Student: What chemical problem does this site on the DUF6998 domain-containing protein from Pseudomonadota pose?

Tutor: Its mostly helical surface mixes nonpolar side chains with acids and bases, so a binder must cover greasy groups while leaving charges a partner or access to water. All structures and binding outcomes here come from computational prediction, with nothing measured.

Student: The target is: MALSQVQIIQSLAEALSWFEKELNWGVPQAELRHLSGRIGELYAAMITRGQMALAVNQHGYDVVSADGERISVKTITTSSHVSFNLETFDQVDRVIILRLVVEENEVSIEELLDCKSADARTE

The starting minibinder is: MSEEEEEEEEEEAMRLALKYHIKLVDILFDLLYGVQNPGEVSEEEFERLAREARELARKNIKLVPEYEEVAEDVEKQIREMEEEFRRRKQ

Predicted starting complex, target first:
């Protein structure tokens, strides 16, 4: 699905608003992993002027930047670690790691890492 | 100004536009709440919320000119809610 940059902003804002509503309803953050993953992918697409990868992606990346970079996006909330699939990681050009920061039931996004995939392996 | 500096400024504009649109979405929900629950939101508060939503949309057009098409849709939604709010107050 190809979205304009404005449509990405719309989708991202709606997803974040919904994430906040779920938290206000008492849903644990751990049960919102699918939504937080979607938020992270939209955010990465926004900041790289890119697009979400097409359906059924077995290549290890989630977003393609405007420059054609294949990006693996990892979004965490309370976890302190991130894992990658080594069998598909060589198909990834860039890694973006985001944290959804929750304060007073408001959600914001923190960019923890944005680097070439080769540099991510050495961490 | 270098290309890298221009890209960073555009990224920051996009981040700020996102922040404003999130607030705008929250306001649209508050307006809808007032329409669906007569008496829970005063006319003065409804008008204040509508003004704030319009201002956020205008700010976003300045940050991301393509936002204008979104702003037109937002304006239509606000007008529809204003009409319904007045109808239910009568």
């Amino acid at each position: 699905m190809a979205l304009s940059q404005v449509q990405i902003i719309q989708s991202l804002a709606e997803a974040l608003s919904w994430f906040e509503k779920e938290l206000n309803w008492g849903v644990p953050q751990a049960e919102l992993r699918h939504l937080s993953g979607r938020i992270g992918e939209l955010y990465a697409a926004m900041i790289t002027r890119g697009q979400m990868a097409l359906a059924v992606n077995q290549h290890g990346y989630d977003v393609v930047s405007a420059d054609g970079e294949r990006i693996s996006v990892k979004t965490i909330t309370t976890s302190s670690h991130v894992s990658f699939n080594l069998e598909t990681f060589d198909q990834v050009d860039r890694v973006i790691i985001l944290r959804l920061v929750v304060e007073e039931n408001e959600v914001s996004i923190e960019e923890l890492l944005d680097c070439k995939s080769a540099d991510a392996r050495t961490e | 100004m270098s290309e890298e500096e221009e890209e960073e400024e555009e990224e920051e504009a996009m981040r700020l536009a996102l922040k404003y649109h999130i607030k705008l979405v929250d306001i649209l929900f508050d307006l809808l709440y007032g329409v669906q629950n007569p008496g829970e939101v005063s006319e003065e508060e409804f008008e204040r919320l509508a003004r704030e939503a319009r201002e956020l949309a205008r700010k976003n057009i300045k940050l991301v000119p393509e936002y204008e098409e979104v702003a037109e849709d937002v304006e239509k939604q606000i007008r529809e809610m204003e009409e319904e709010f007045r109808r239910r107050k009568q």

What does Y67F, in the binder's third helix, do?

Tutor: It is predicted to improve binding greatly and becomes the current lead. Y67 only grazes target V6, whereas F67 rests against target V6 and I9, and binder H21 gains contact with target Q10. Losing the hydroxyl probably helps the ring settle on this nonpolar patch.

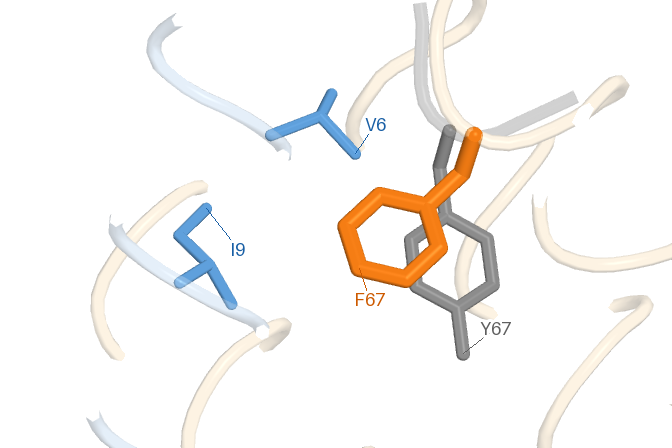
Y67F beside target V6 and I9, with the old side chain gray, the new one orange and target residues blue. Here and below, any dashes link polar atoms that lie close in one sampled model; the description keeps to bonds found in a majority of the models.

Student: And L18Q, in the first helix?

Tutor: That is expected to hurt badly. L18 nestles among target I9, L12, A13, L16, Y43 and M46, while the glutamine variant has no reliable placement. Burying a polar amide among those residues is probably costly.

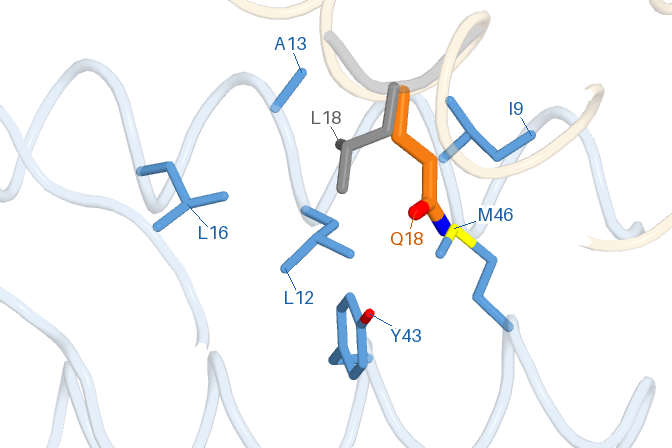
L18Q overlaid on the earlier pose, with target I9, L12, A13, L16, Y43 and M46.

Student: What about E11F/F67Y/V70T, spanning the first and third helices?

Tutor: The combination is predicted to impair binding severely. In the current lead, E11 brushes target I47, F67 covers target V6 and I9, and V70 meets target Q10. The variant cannot be placed with confidence. Restoring tyrosine reverses the earlier helpful mutation and likely contributes, but each mutation's share is unknown.

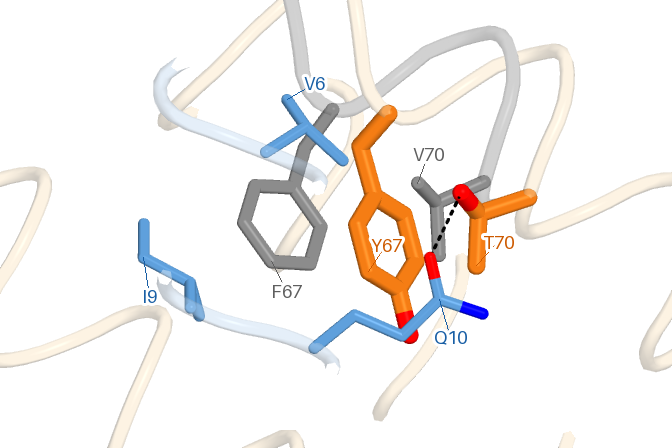
V70T and F67Y with target V6, I9 and Q10.

Student: Does E7D, in the first helix, matter?

Tutor: Predicted binding is about the same, so E7 stays. The shorter aspartate keeps the salt bridge to target R49 and adds a backbone hydrogen bond with it, to no evident benefit.

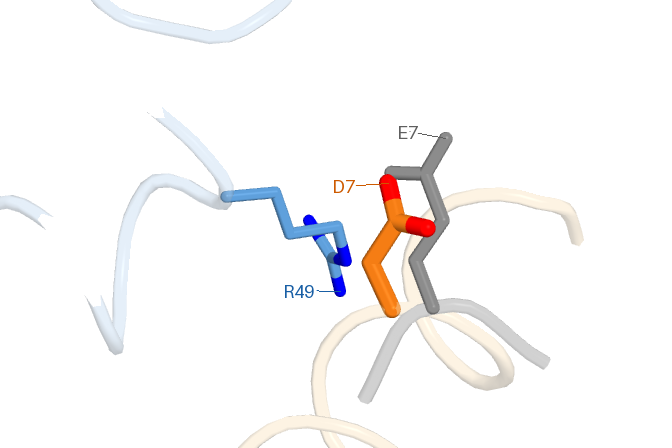
E7D beside target R49.

Student: And removing that charge with E7I?

Tutor: Again, little change in binding is expected. Isoleucine gives up the bridge to target R49 and finds no lasting partner, which suggests that this bridge is dispensable.

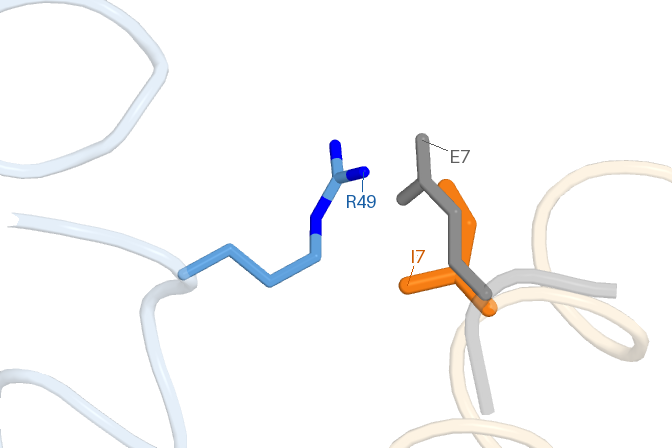
E7I beside target R49.

Student: How does A17L fare, further along that helix?

Tutor: It is predicted to impair binding sharply. A17 scarcely reaches target I9, while leucine presses on target V6 and I9. Binder I22 and F29 gain contacts with target S17, and binder V25 with target E14. However, binder M14 leaves target M46, and the salt bridges to target R49 from binder E7 and to target E111 from binder R15 break. The added bulk may disturb how the helix sits.

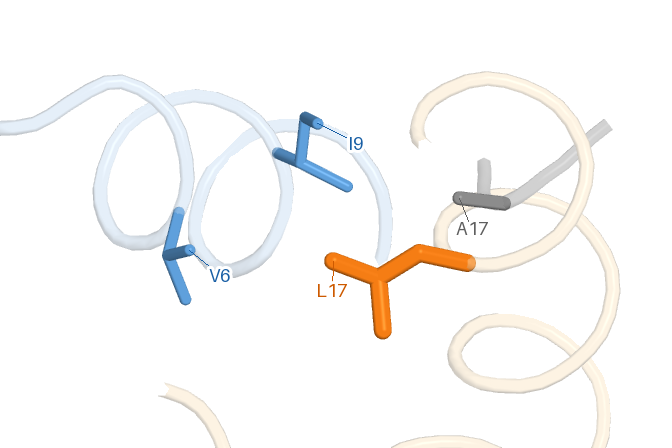
A17L with target V6 and I9.

Student: What happens with H21M/F29N/E43P?

Tutor: Predicted binding hardly changes, and none is kept. In the first helix, M21 retains histidine's contact with target A13 but not Q10, and N29 loses the ring's contact with target K21. Position 43, in the second helix, has no stable contact either way. The binder shifts, gaining contacts with target E106, S17 and E14 while losing links to target R49, Y43 and E111, perhaps an even trade.

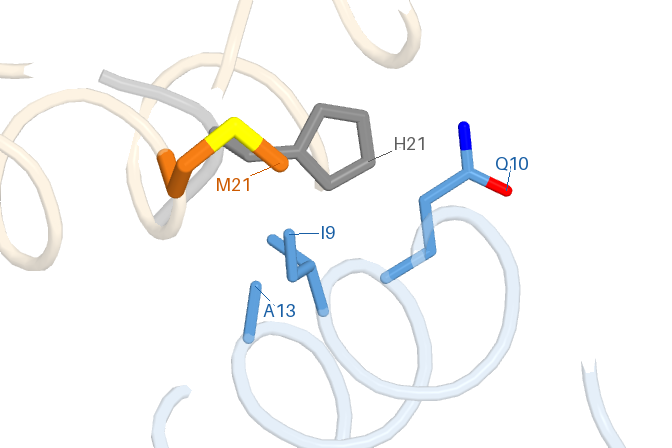
H21M with target I9, Q10 and A13.

Student: How about F67Q?

Tutor: Glutamine is expected to hurt greatly. The ring that covers target V6 and I9 is gone, and no dependable complex emerges. An amide is presumably a poor match for those hydrocarbon side chains.

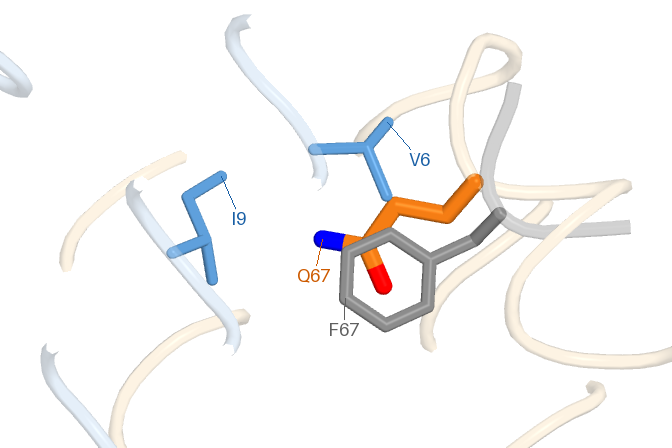
F67Q with target V6 and I9.

Student: And a longer side chain, with F67R?

Tutor: This too is predicted to impair binding severely, with the binder's placement uncertain. Arginine has reach, but it would bring a charge to the nonpolar patch that phenylalanine covers.

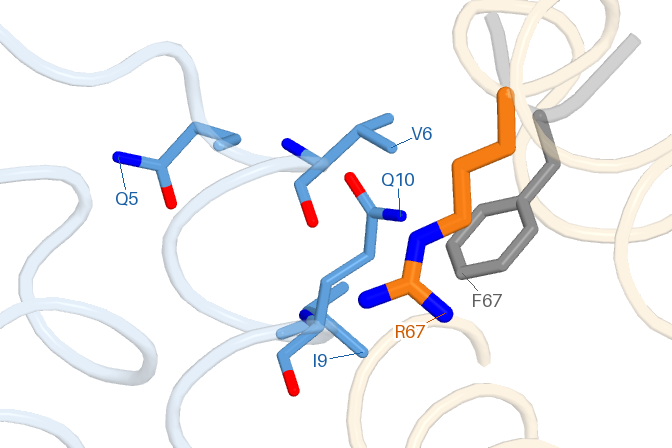
F67R overlaid on the earlier pose, with target Q5, V6, I9 and Q10.

Student: What does F67W do?

Tutor: It is expected to help, and this variant becomes the current lead. Tryptophan keeps target V6 and I9 and extends to Q10. Binder V64, in a loop, now meets target I9, although binder E7 loses its bridge to target R49. The broader ring probably covers the patch more fully.

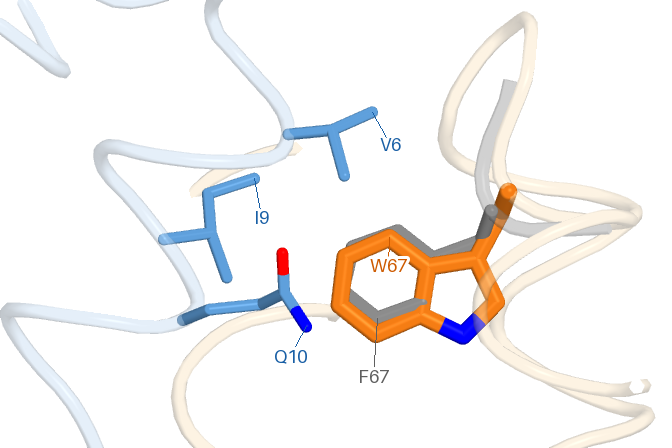
F67W with target V6, I9 and Q10.

Student: With W67 in place, how does L18S fare?

Tutor: Serine is predicted to impair binding greatly. Leucine lies against target L12, A13, L16, Y43 and M46, and without it no convincing pose is found. A small polar group probably leaves that hollow unfilled.

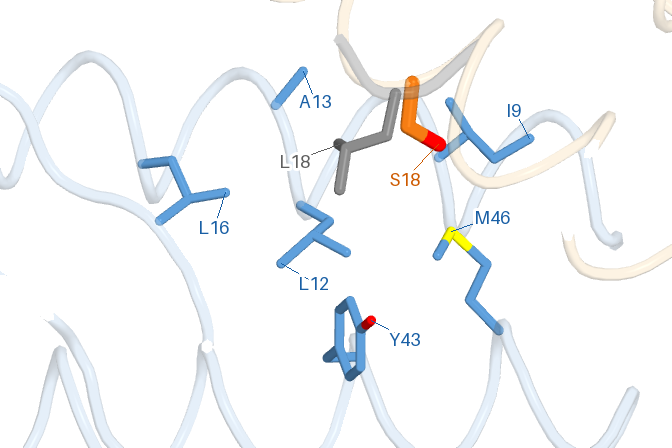
L18S overlaid on the earlier pose, with target I9, L12, A13, L16, Y43 and M46.

Student: What about the charge reversal E47R?

Tutor: Expected binding stays level, so it is not adopted. Neither side chain at this second-helix position makes a persistent contact with the target.

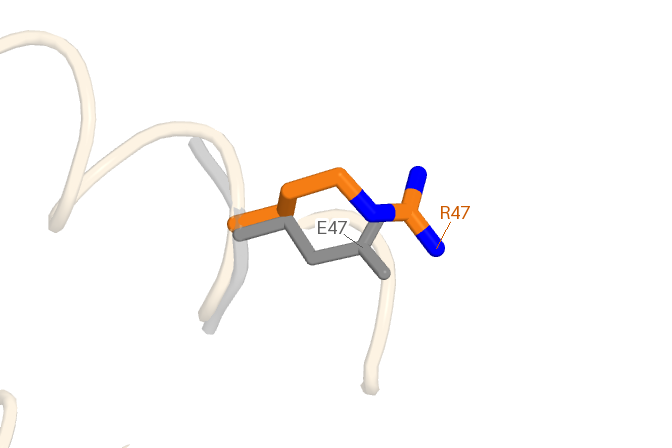
E47R, with no target residue near enough to draw.

Student: And M14L, in the first helix?

Tutor: It is predicted to be roughly neutral, and M14 stays. Both side chains lean on target M46, so either nonpolar shape seems adequate.

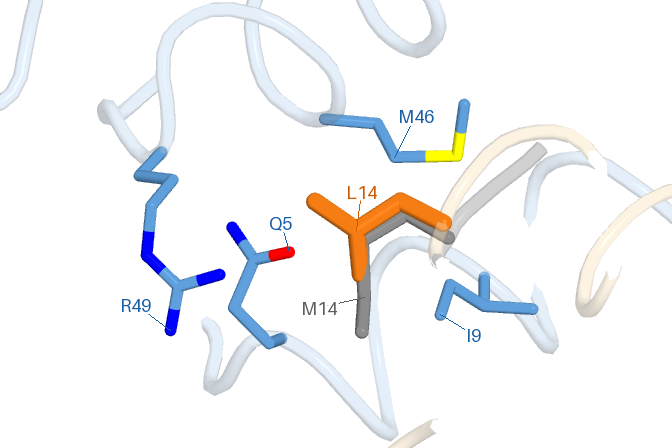
M14L with target Q5, I9, M46 and R49.

Student: What comes of V25F, on the same helix?

Tutor: No real change in binding is predicted, so V25 remains. Valine touches target S17, whereas phenylalanine also reaches target E14 and W18, and binder M14 picks up target Q5. Wider contact need not mean a better design.

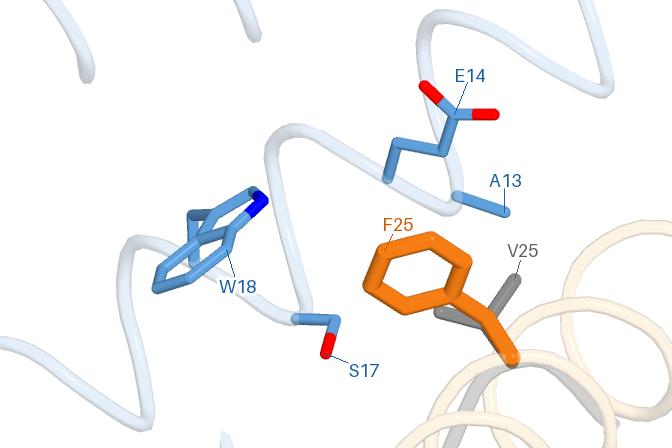
V25F with target A13, E14, S17 and W18.

Student: What happens with L18E?

Tutor: Glutamate is predicted to impair binding severely. Leucine sits among target L12, A13, L16, Y43 and M46, but this variant settles into no credible position. Moving a charge out of water into that greasy hollow is probably too costly.

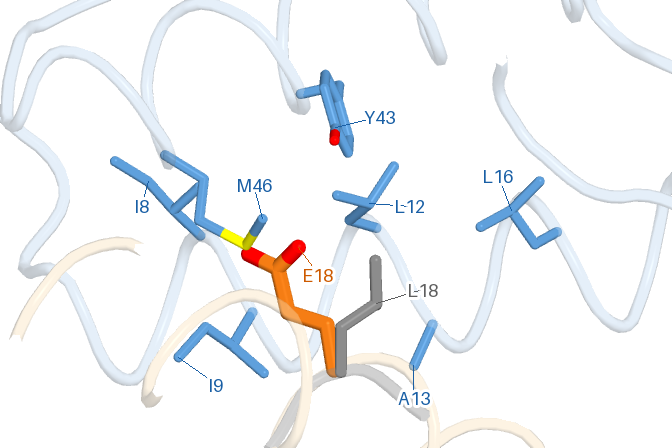
L18E overlaid on the earlier pose, with target I8, I9, L12, A13, L16, Y43 and M46.

Student: How does W67L compare?

Tutor: It is expected to hurt a great deal. Tryptophan spans target V6, I9 and Q10, while the leucine variant has no trustworthy pose. Being nonpolar is apparently not enough here, and a broad, flat ring seems to matter.

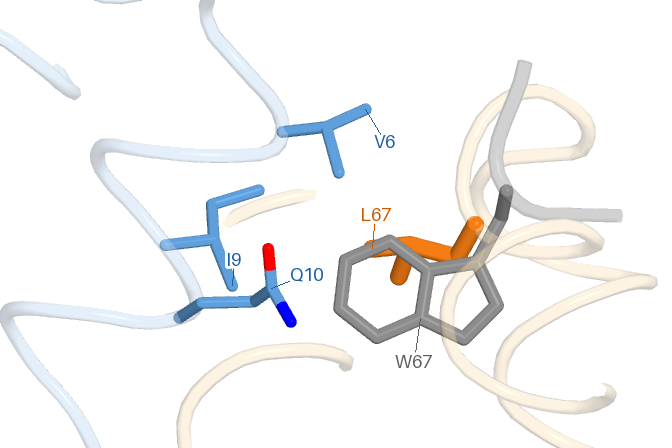
W67L with target V6, I9 and Q10.

Student: What about D26R/F29N/V64I, in the first helix and a loop?

Tutor: Together they are predicted to improve binding, and all three join the current lead. D26 hydrogen-bonds to target S17 and pairs with target K21, but sits near the like charge of target E20. R26 instead forms salt bridges with target E20 and E106, also lying against the latter. N29 trades packing on target K21 for a hydrogen bond to target S17. I64 only skims target V6 and I9, where valine rests on I9. Binder L18 gains target I9 and loses L16, and binder H21 loses target Q10. Turning repulsion into attraction is a plausible cause, but no variant isolates it.

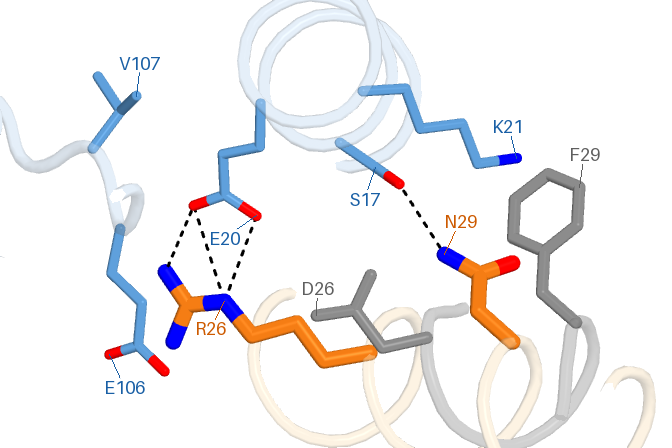
D26R and F29N with target S17, E20, K21, E106 and V107.

Student: And V25Y?

Tutor: Tyrosine is predicted to impair binding strongly. In the current lead, valine just brushes target A13, E14 and S17, and tyrosine packs against all of them. These contacts don't explain the loss. Phenylalanine is tolerated on an earlier lead, so either the hydroxyl or the changed surroundings could be responsible.

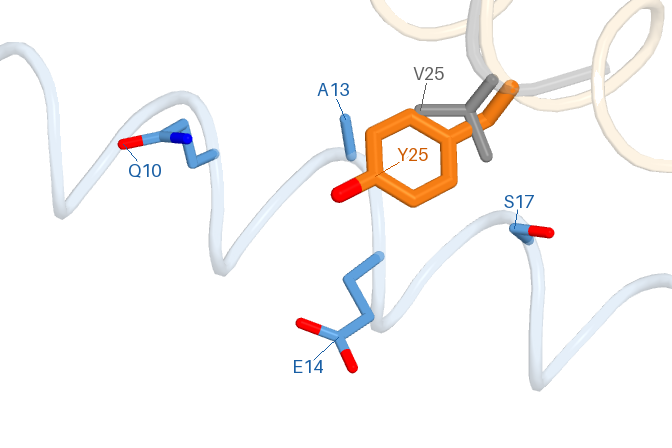
V25Y with target Q10, A13, E14 and S17.

Student: What does L18F do?

Tutor: Binding is expected to stay about the same, so L18 is retained. Phenylalanine keeps target L12, A13, Y43 and M46 and exchanges target I9 for I109, while binder H21 takes up target I9. The hollow seems to accept another large nonpolar group.

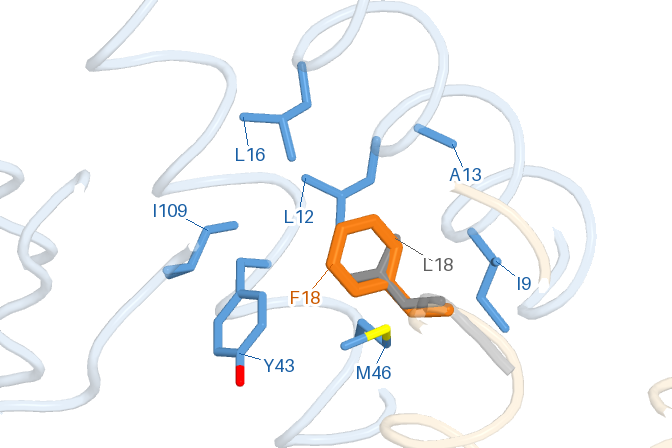
L18F with target I9, L12, A13, L16, Y43, M46 and I109.

Student: Which design is best overall?

Tutor: The one carrying D26R/F29N/V64I/Y67W, which together are predicted to improve binding greatly over the start, with a confidently modelled interface. Its sequence is: MSEEEEEEEEEEAMRLALKYHIKLVRILNDLLYGVQNPGEVSEEEFERLAREARELARKNIKLIPEWEEVAEDVEKQIREMEEEFRRRKQ

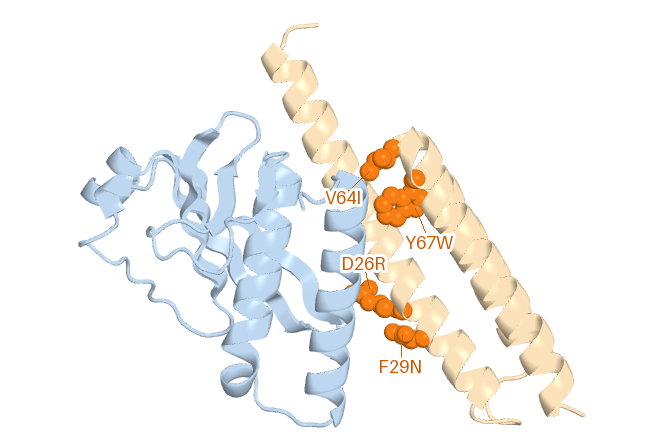
The final complex, with the target pale blue, the binder pale orange and side chains that differ from the start as orange spheres.

Student: So what does this target want from a binder?

Tutor: The predictions favor two nonpolar anchors. Binder position 18 needs leucine or phenylalanine against target L12, A13, Y43 and M46. Position 67 needs phenylalanine or, better, tryptophan over target V6 and I9.

Around these, the favored design pairs binder E10 with target R49, R15 with target E111, and R26 with target E20 and E106, while N29 hydrogen-bonds to target S17. The benefit of R26 and N29 is supported only jointly with I64. Binder positions 7 and 47 tolerate the changes tried, and 14 accepts methionine or leucine.

The predictions argue against polar or charged side chains at either anchor, leucine or tyrosine at 67, leucine in place of the small A17, and tyrosine at 25 in the final setting.